Mutating a minibinder against a DUF3465 domain-containing protein

The target is a DUF3465 domain-containing protein from Acidobacteriota.

Target sequence: MRIGLGVALLFCTTGAAFAAKDVPVPTSCTPQVNAGLAQMIAQHPTRDIDNVMACGIATQRSRVQRGGPHGSHHVTTIAVTLPDGQKVNVQIVTNDDLDGPVVVQVNDPVFAYGQGYISHGLWAAGIHDTHCSTHRGADNGWVVVAGVKTPKSCPNTR

Starting minibinder sequence: MSELDREIEDIARRFARDNERVYERHPARAPAARPGESFEEFAIRLFRAIADGRGGELERAFRAVFFSSERSMIRAIRYLSELEEVIDRYR

Backbone model:
Amino acid sequence: MRIGLGVALLFCTTGAAFAAKDVPVPTSCTPQVNAGLAQMIAQHPTRDIDNVMACGIATQRSRVQRGGPHGSHHVTTIAVTLPDGQKVNVQIVTNDDLDGPVVVQVNDPVFAYGQGYISHGLWAAGIHDTHCSTHRGADNGWVVVAGVKTPKSCPNTR
Amino acid sequence: MSELDREIEDIARRFARDNERVYERHPARAPAARPGESFEEFAIRLFRAIADGRGGELERAFRAVFFSSERSMIRAIRYLSELEEVIDRYR
């Protein structure tokens, strides 16, 4: 009869509201902006990594990837220069349901902040969840295409 | 078998190797799977159907399984993106 009460209270308190951090968009795309991405690529994790930034130049027009319960996404490729001068391709995946379509043209400058993942084939890595944070530990994500930021702002900012 | 067909099958086999555990975590197999069909055989059949523009019900069942969460979706998008690039090279 007495068991479980303390555990239930702990689970309730761990689900309380949190304030997510806003990270400013860099004023220019330098190789150093890609330092965290380079570290992730070198470590080659098997899971997504929160709070990864990438910037570069779009080499392809964005494409629509139709989805299931989480809706459609837009996928684009950017060419990224890492701090050591290595050049890699990175996928940027934006959620149409959460942020609306993020349309990218070839040669658009792009900044993205979200969850990083290791990719393959043409791409070394990708970034997704470029939307407002939905879990503790994740900063608010964004994407900036030719100076236009999506999303424009997030609630629960710190 | 054509060069394109070989590349499609290679992509599908790599997808199957990387995602076999995801498939096992859905013990109610996708409705479009055949009795006795391995996940590799399913992936090859699926990727060929998508490449031919004939994904249909097979593709819908696949998306219902793999696009049920953002994480599983990203595991699939990496290979679907590669498939699209290969198809574009031969058109």

All the structures and binding effects we discuss are predicted by computation, and none has been measured.

We begin with the binder mutations Glu70→Tyr/Ile77→Ser, which give a large predicted loss. Both sit in helix 4, where Glu70 hydrogen-bonds to the target's His73 and Ile77 rests against the target's Gln65. The variant cannot be placed reliably on the target, so we have no new contacts to read. Serine may give up useful nonpolar surface, or tyrosine may be too bulky, but we cannot separate the two effects.

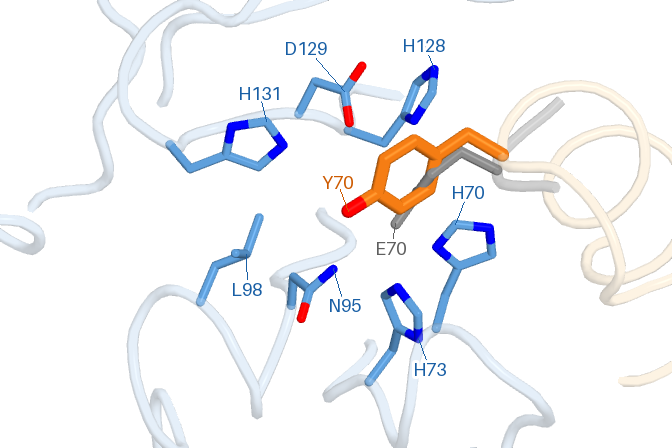
Glu70→Tyr is laid onto the earlier pose, with the old side chain in gray, the new one in orange, and target residues including His73, Asn95 and Asp129 in blue. In every panel, a dashed line is a polar contact in that particular model; the discussion ignores those that don't recur across predictions.

With Leu80→His/Glu84→His, also in helix 4, the predicted loss is again large. In the starting design, Leu80 only grazes the target's Gln65, while Glu84 forms a salt bridge with the target's Arg63. Histidine is mostly uncharged at neutral pH and would be a poor substitute in that bridge. This is only a possible cause, since two residues change and no dependable model of the complex emerges.

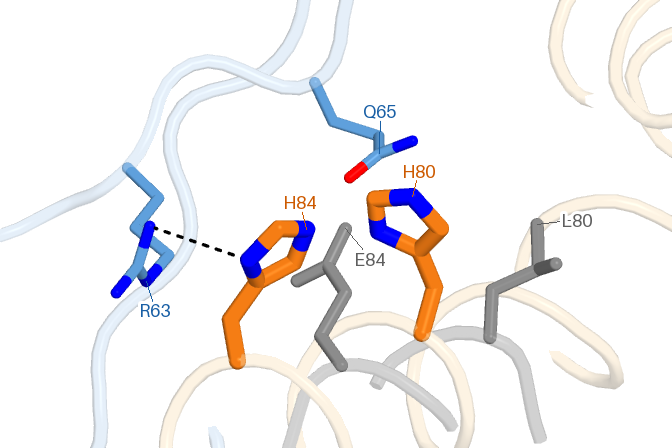
Leu80→His/Glu84→His is shown with the target's Arg63 and Gln65.

Tyr79→Thr/Leu80→His brings a large predicted loss as well. The binder's Tyr79 lies against the target's His120, a contact that a short threonine might struggle to keep, although the variant's position on the target is too uncertain to say. This variant and the previous one share His80, which casts suspicion on that mutation without isolating it.

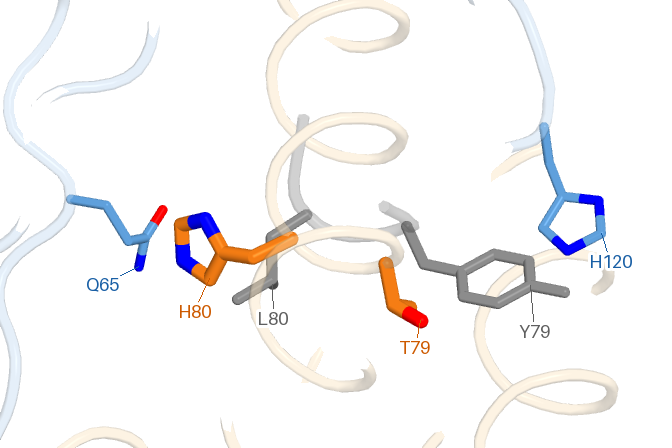
Tyr79→Thr/Leu80→His appears beside the target's Gln65 and His120.

Next comes Tyr23→Phe/Ile77→Phe, and the result is a large predicted loss. Tyr23, in helix 1, has no lasting contact with the target, whereas Ile77 touches the target's Gln65. Once more there is no trustworthy bound structure. Both a smaller and a larger residue at position 77 have now accompanied losses, so isoleucine may be a close fit, though each variant carries a second mutation. The starting design remains the running best.

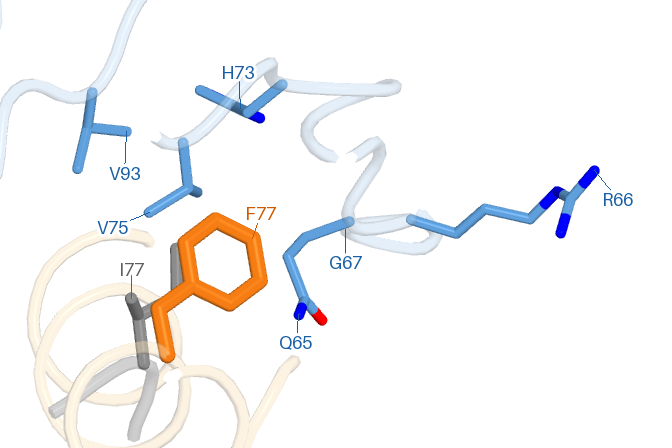
Ile77→Phe is drawn among target residues including Gln65, His73, Val75 and Val93.

In the binder's helix 3, Arg63→Gln leaves predicted binding essentially unchanged. The arginine hydrogen-bonds to the target's Gln65 and to the backbone of its Arg66; the glutamine bonds to the backbone of the target's Gly68 instead. Elsewhere, the binder's Glu84 loses its salt bridge to the target's own Arg63. The exchanges seem to balance, and the mutation is not kept.

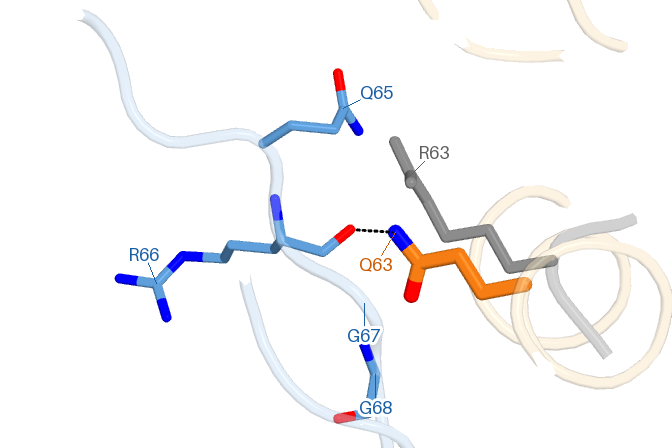
The binder's Arg63→Gln is shown along the target's Gln65, Arg66, Gly67 and Gly68.

Met73→Ala, in helix 4, produces a large predicted gain. Methionine presses against the target's His73, which alanine scarcely reaches. The binder's Phe67 now settles against that histidine, and its Glu59 gains a salt bridge to the target's Arg66. A plausible reading is that the long methionine crowds the site, and trimming it lets helix 3 sit better. There are apparent costs: the binder's Arg63 comes near the similarly charged Arg66, and its Ser81 loses a hydrogen bond to the target's Gln91. This variant becomes the running best.

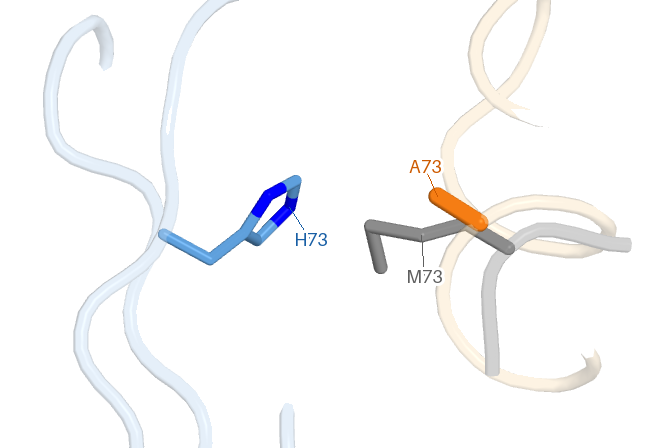
The binder's Met73→Ala is shown next to the target's His73.

On that background, Arg63→Gln/Ala64→Glu gives a predicted gain. Neutral Gln63 removes the positive charge beside the target's Arg66, hydrogen-bonds to the target backbone at Arg66 and Gly68, and lies against Gly67 between them. Where Ala64 has no steady contact, Glu64 hydrogen-bonds to the target's His70. The binder's Ser81 also recovers its bond to the target's Gln91. Gln63 alone made no difference earlier, but that was with Met73 present, so we cannot credit either mutation separately. Both join Ala73 in the running best.

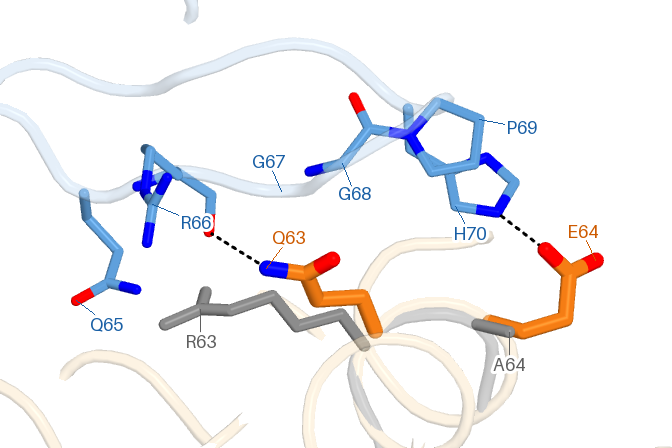
Arg63→Gln/Ala64→Glu faces the target stretch from Gln65 to His70.

A predicted loss follows from Phe67→Tyr in helix 3. The phenylalanine nestles among the target's Gln65, Gly67, His70 and His73, whereas tyrosine contacts only Gly67 and Gly68. The binder's Glu64 and Ser68 also lose their hold on the target's His70. The only chemical difference is a hydroxyl group, which suggests that this site has little room for a polar tip on the ring. Phe67 stays.

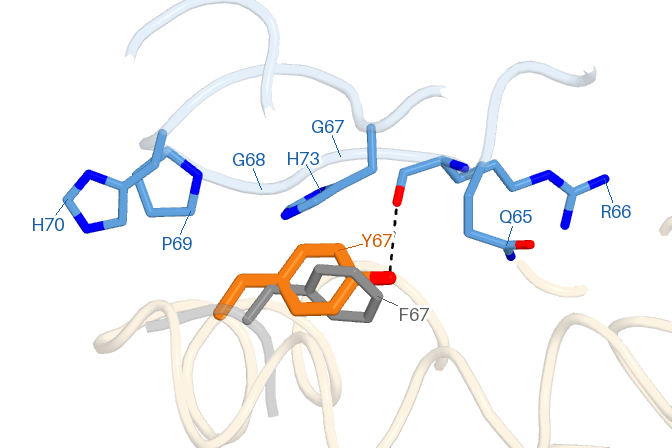
Phe67→Tyr is surrounded by target residues including Gln65, Gly67, His70 and His73.

For Glu59→Lys/Glu85→Leu, we see a large predicted loss. Reversing the charge at position 59, in helix 3, removes the salt bridge to the target's Arg66 and leaves lysine without a stable partner. In helix 4, Glu85 touches the target's Leu122, while Leu85 meets its Gln60 and Trp123 instead. The binder's Gln63 and Glu64 lose contacts too, so the whole binder may shift on the target. Either mutation could be responsible, and neither is kept.

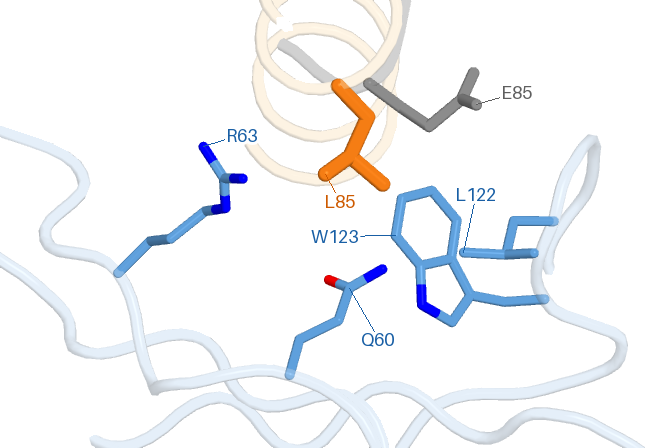
Glu85→Leu is shown with the target's Gln60, Arg63, Leu122 and Trp123.

Glu9→Arg makes no appreciable difference to the prediction. This is another charge reversal, but it lies in helix 1, and neither side chain makes regular contact with the target. That probably explains the tolerance, and the running best is unchanged.

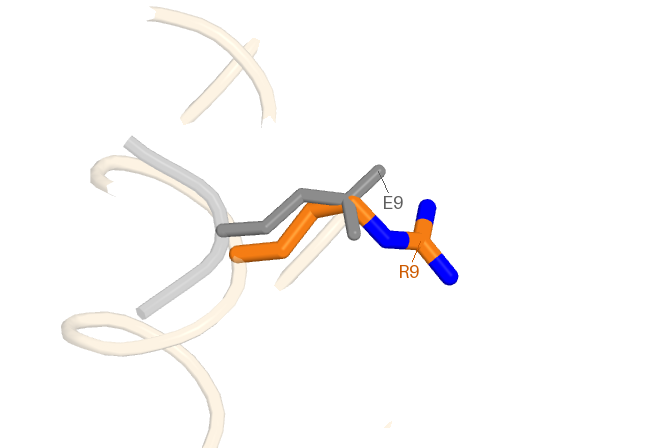
Glu9→Arg is shown with no target residue near enough to draw.

With Ala30→Asp, predicted binding holds level. The position is in a binder loop, and neither alanine nor aspartate engages the target. An exposed loop can usually accept a small charged residue, but here it seems to add nothing, so Ala30 stays.

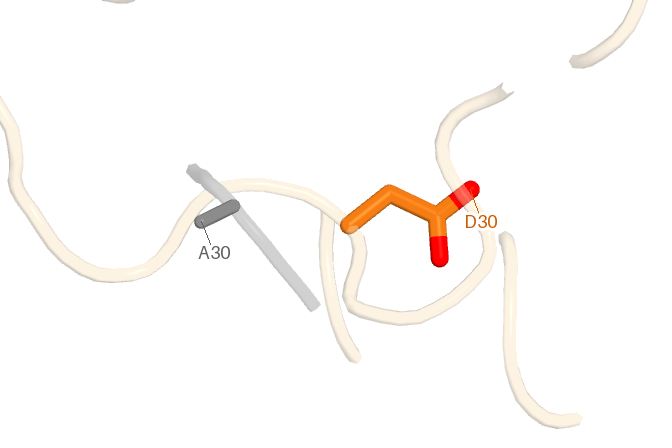
Ala30→Asp is shown with the old binder laid onto the new pose and no target residue within drawing range.

Back in helix 4, Ser81→Ile leads to a large predicted loss. Serine hydrogen-bonds to the target's Gln91 and sits against its Trp123. Isoleucine touches both, along with the target's Val75, but its side chain cannot make the hydrogen bond. Meanwhile, the binder's Phe67 and Ser68 lose contact with the target's Gln65 and His70, respectively. The branched side chain may prop the two surfaces apart, so added nonpolar contact in one place can come at a cost in another. Ser81 is retained.

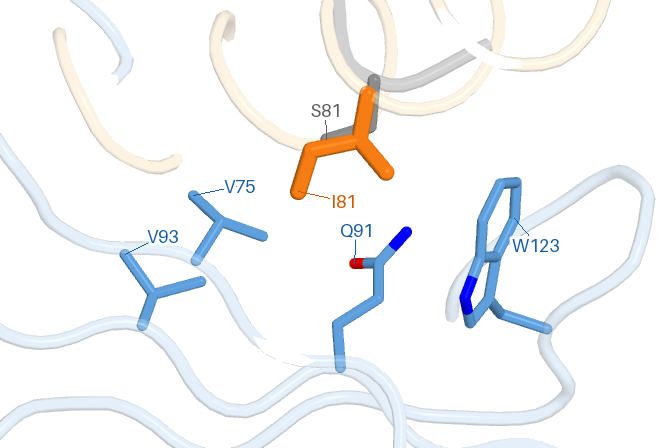
Ser81→Ile appears among the target's Val75, Gln91, Val93 and Trp123.

Arg78→Val comes out about even with the running best in predicted binding. This helix 4 arginine leans on the target's Tyr117 and hydrogen-bonds to the backbone of its Ile118. Valine gives up that bond, keeps the tyrosine contact and adds one with the target's His120. The new packing may offset the missing bond, but the mutation is not carried forward.

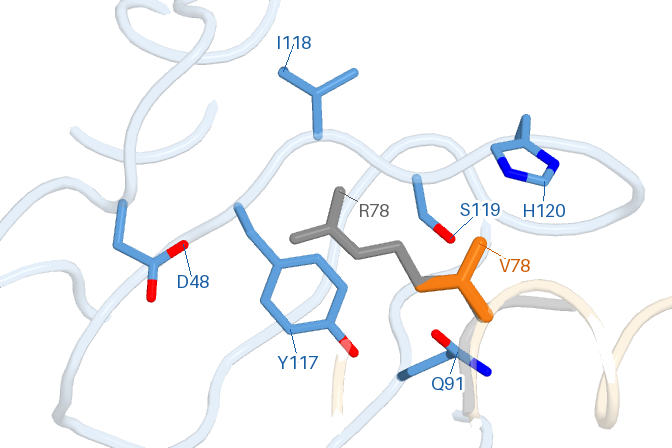
Arg78→Val is drawn with target residues including Tyr117, Ile118, Ser119 and His120.

Glu85→Asn yields neither a predicted gain nor a loss. Both side chains rest against the target's Leu122, so the negative charge appears unnecessary here. The salt bridge from the binder's Glu59 to the target's Arg66 also disappears, which hints that its removal alone does not explain the large loss with Glu59→Lys/Glu85→Leu. The running best keeps Glu85.

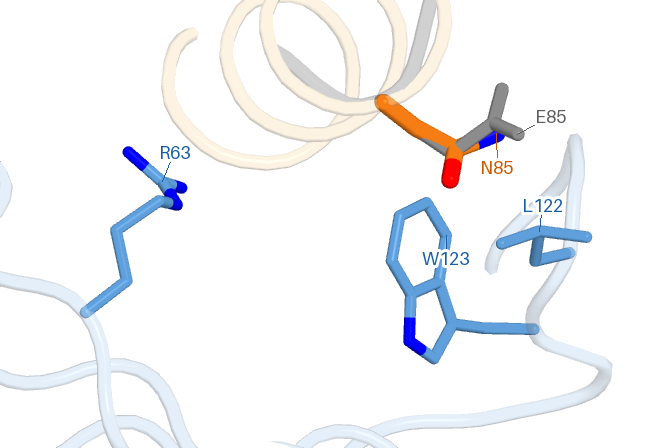
Glu85→Asn is shown near the target's Arg63, Leu122 and Trp123.

Asn19→Leu, in helix 1, delivers a predicted gain. Neither residue has a steady contact with the target, so direct contacts do not explain it. Leucine favors helices more than asparagine does and might steady the binder's fold, though that is conjecture. At the interface, the binder's Gln63 adds packing against the target's Gly68, Glu64 now bonds to the target's His70 through its own backbone, and Glu59 loses its salt bridge. The mutation is kept.

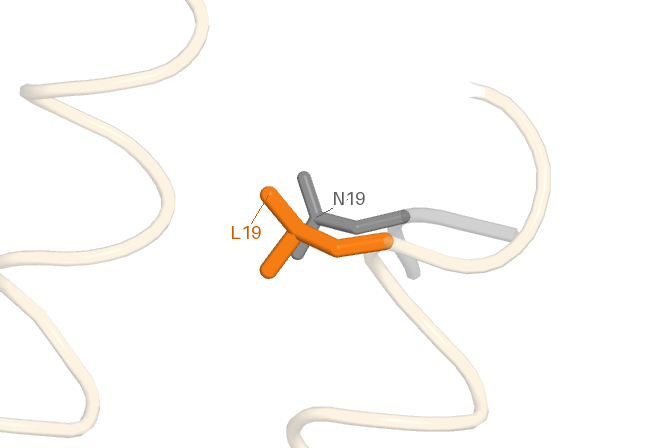
Asn19→Leu is shown with the target too distant to be drawn.

The best design overall therefore carries Asn19→Leu/Arg63→Gln/Ala64→Glu/Met73→Ala. It shows a large predicted gain over the start, and its interface is modelled with confidence.

Final sequence: MSELDREIEDIARRFARDLERVYERHPARAPAARPGESFEEFAIRLFRAIADGRGGELERAFQEVFFSSERSAIRAIRYLSELEEVIDRYR

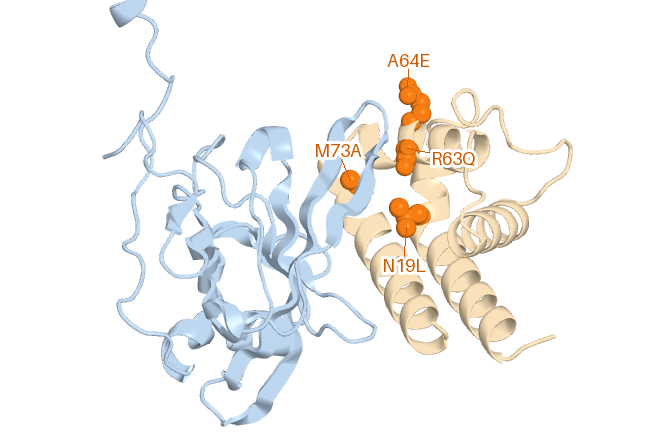
The whole final complex has the target in pale blue, the binder in pale orange, and the side chains that differ from the start as orange spheres.

So what does this target want from a binder? The predictions favor an interface carried by helices 3 and 4. In helix 3, they favor a neutral hydrogen-bonding glutamine at 63 against the target backbone from Arg66 to Gly68, paired with glutamate at 64 beside the target's His70. They prefer a plain phenyl ring at 67, and a small residue at 73 in helix 4 that seems to let this ring reach the target's His73.

Further along helix 4, the favored design keeps nonpolar isoleucines at 74 and 77 over the target's Val93 and its neighbors, although 74 is untested and 77 changes only in pairs. It also keeps Tyr79 against the target's His120, and a small hydrogen-bonding serine at 81 facing the target's Gln91. Away from the interface, leucine is preferred to asparagine at 19. Valine at 78, asparagine at 85 and the charge changes at 9 and 30 are tolerated without benefit.

The predictions argue against methionine at 73, tyrosine at 67 and isoleucine at 81, and, less conclusively, against the individual members of the losing pairs, such as histidine at 80 or a replacement for Ile77. At 67, 73 and 81 alike, the smaller of the two side chains compared is predicted to bind better, which suggests that a close fit matters more on this surface than added bulk.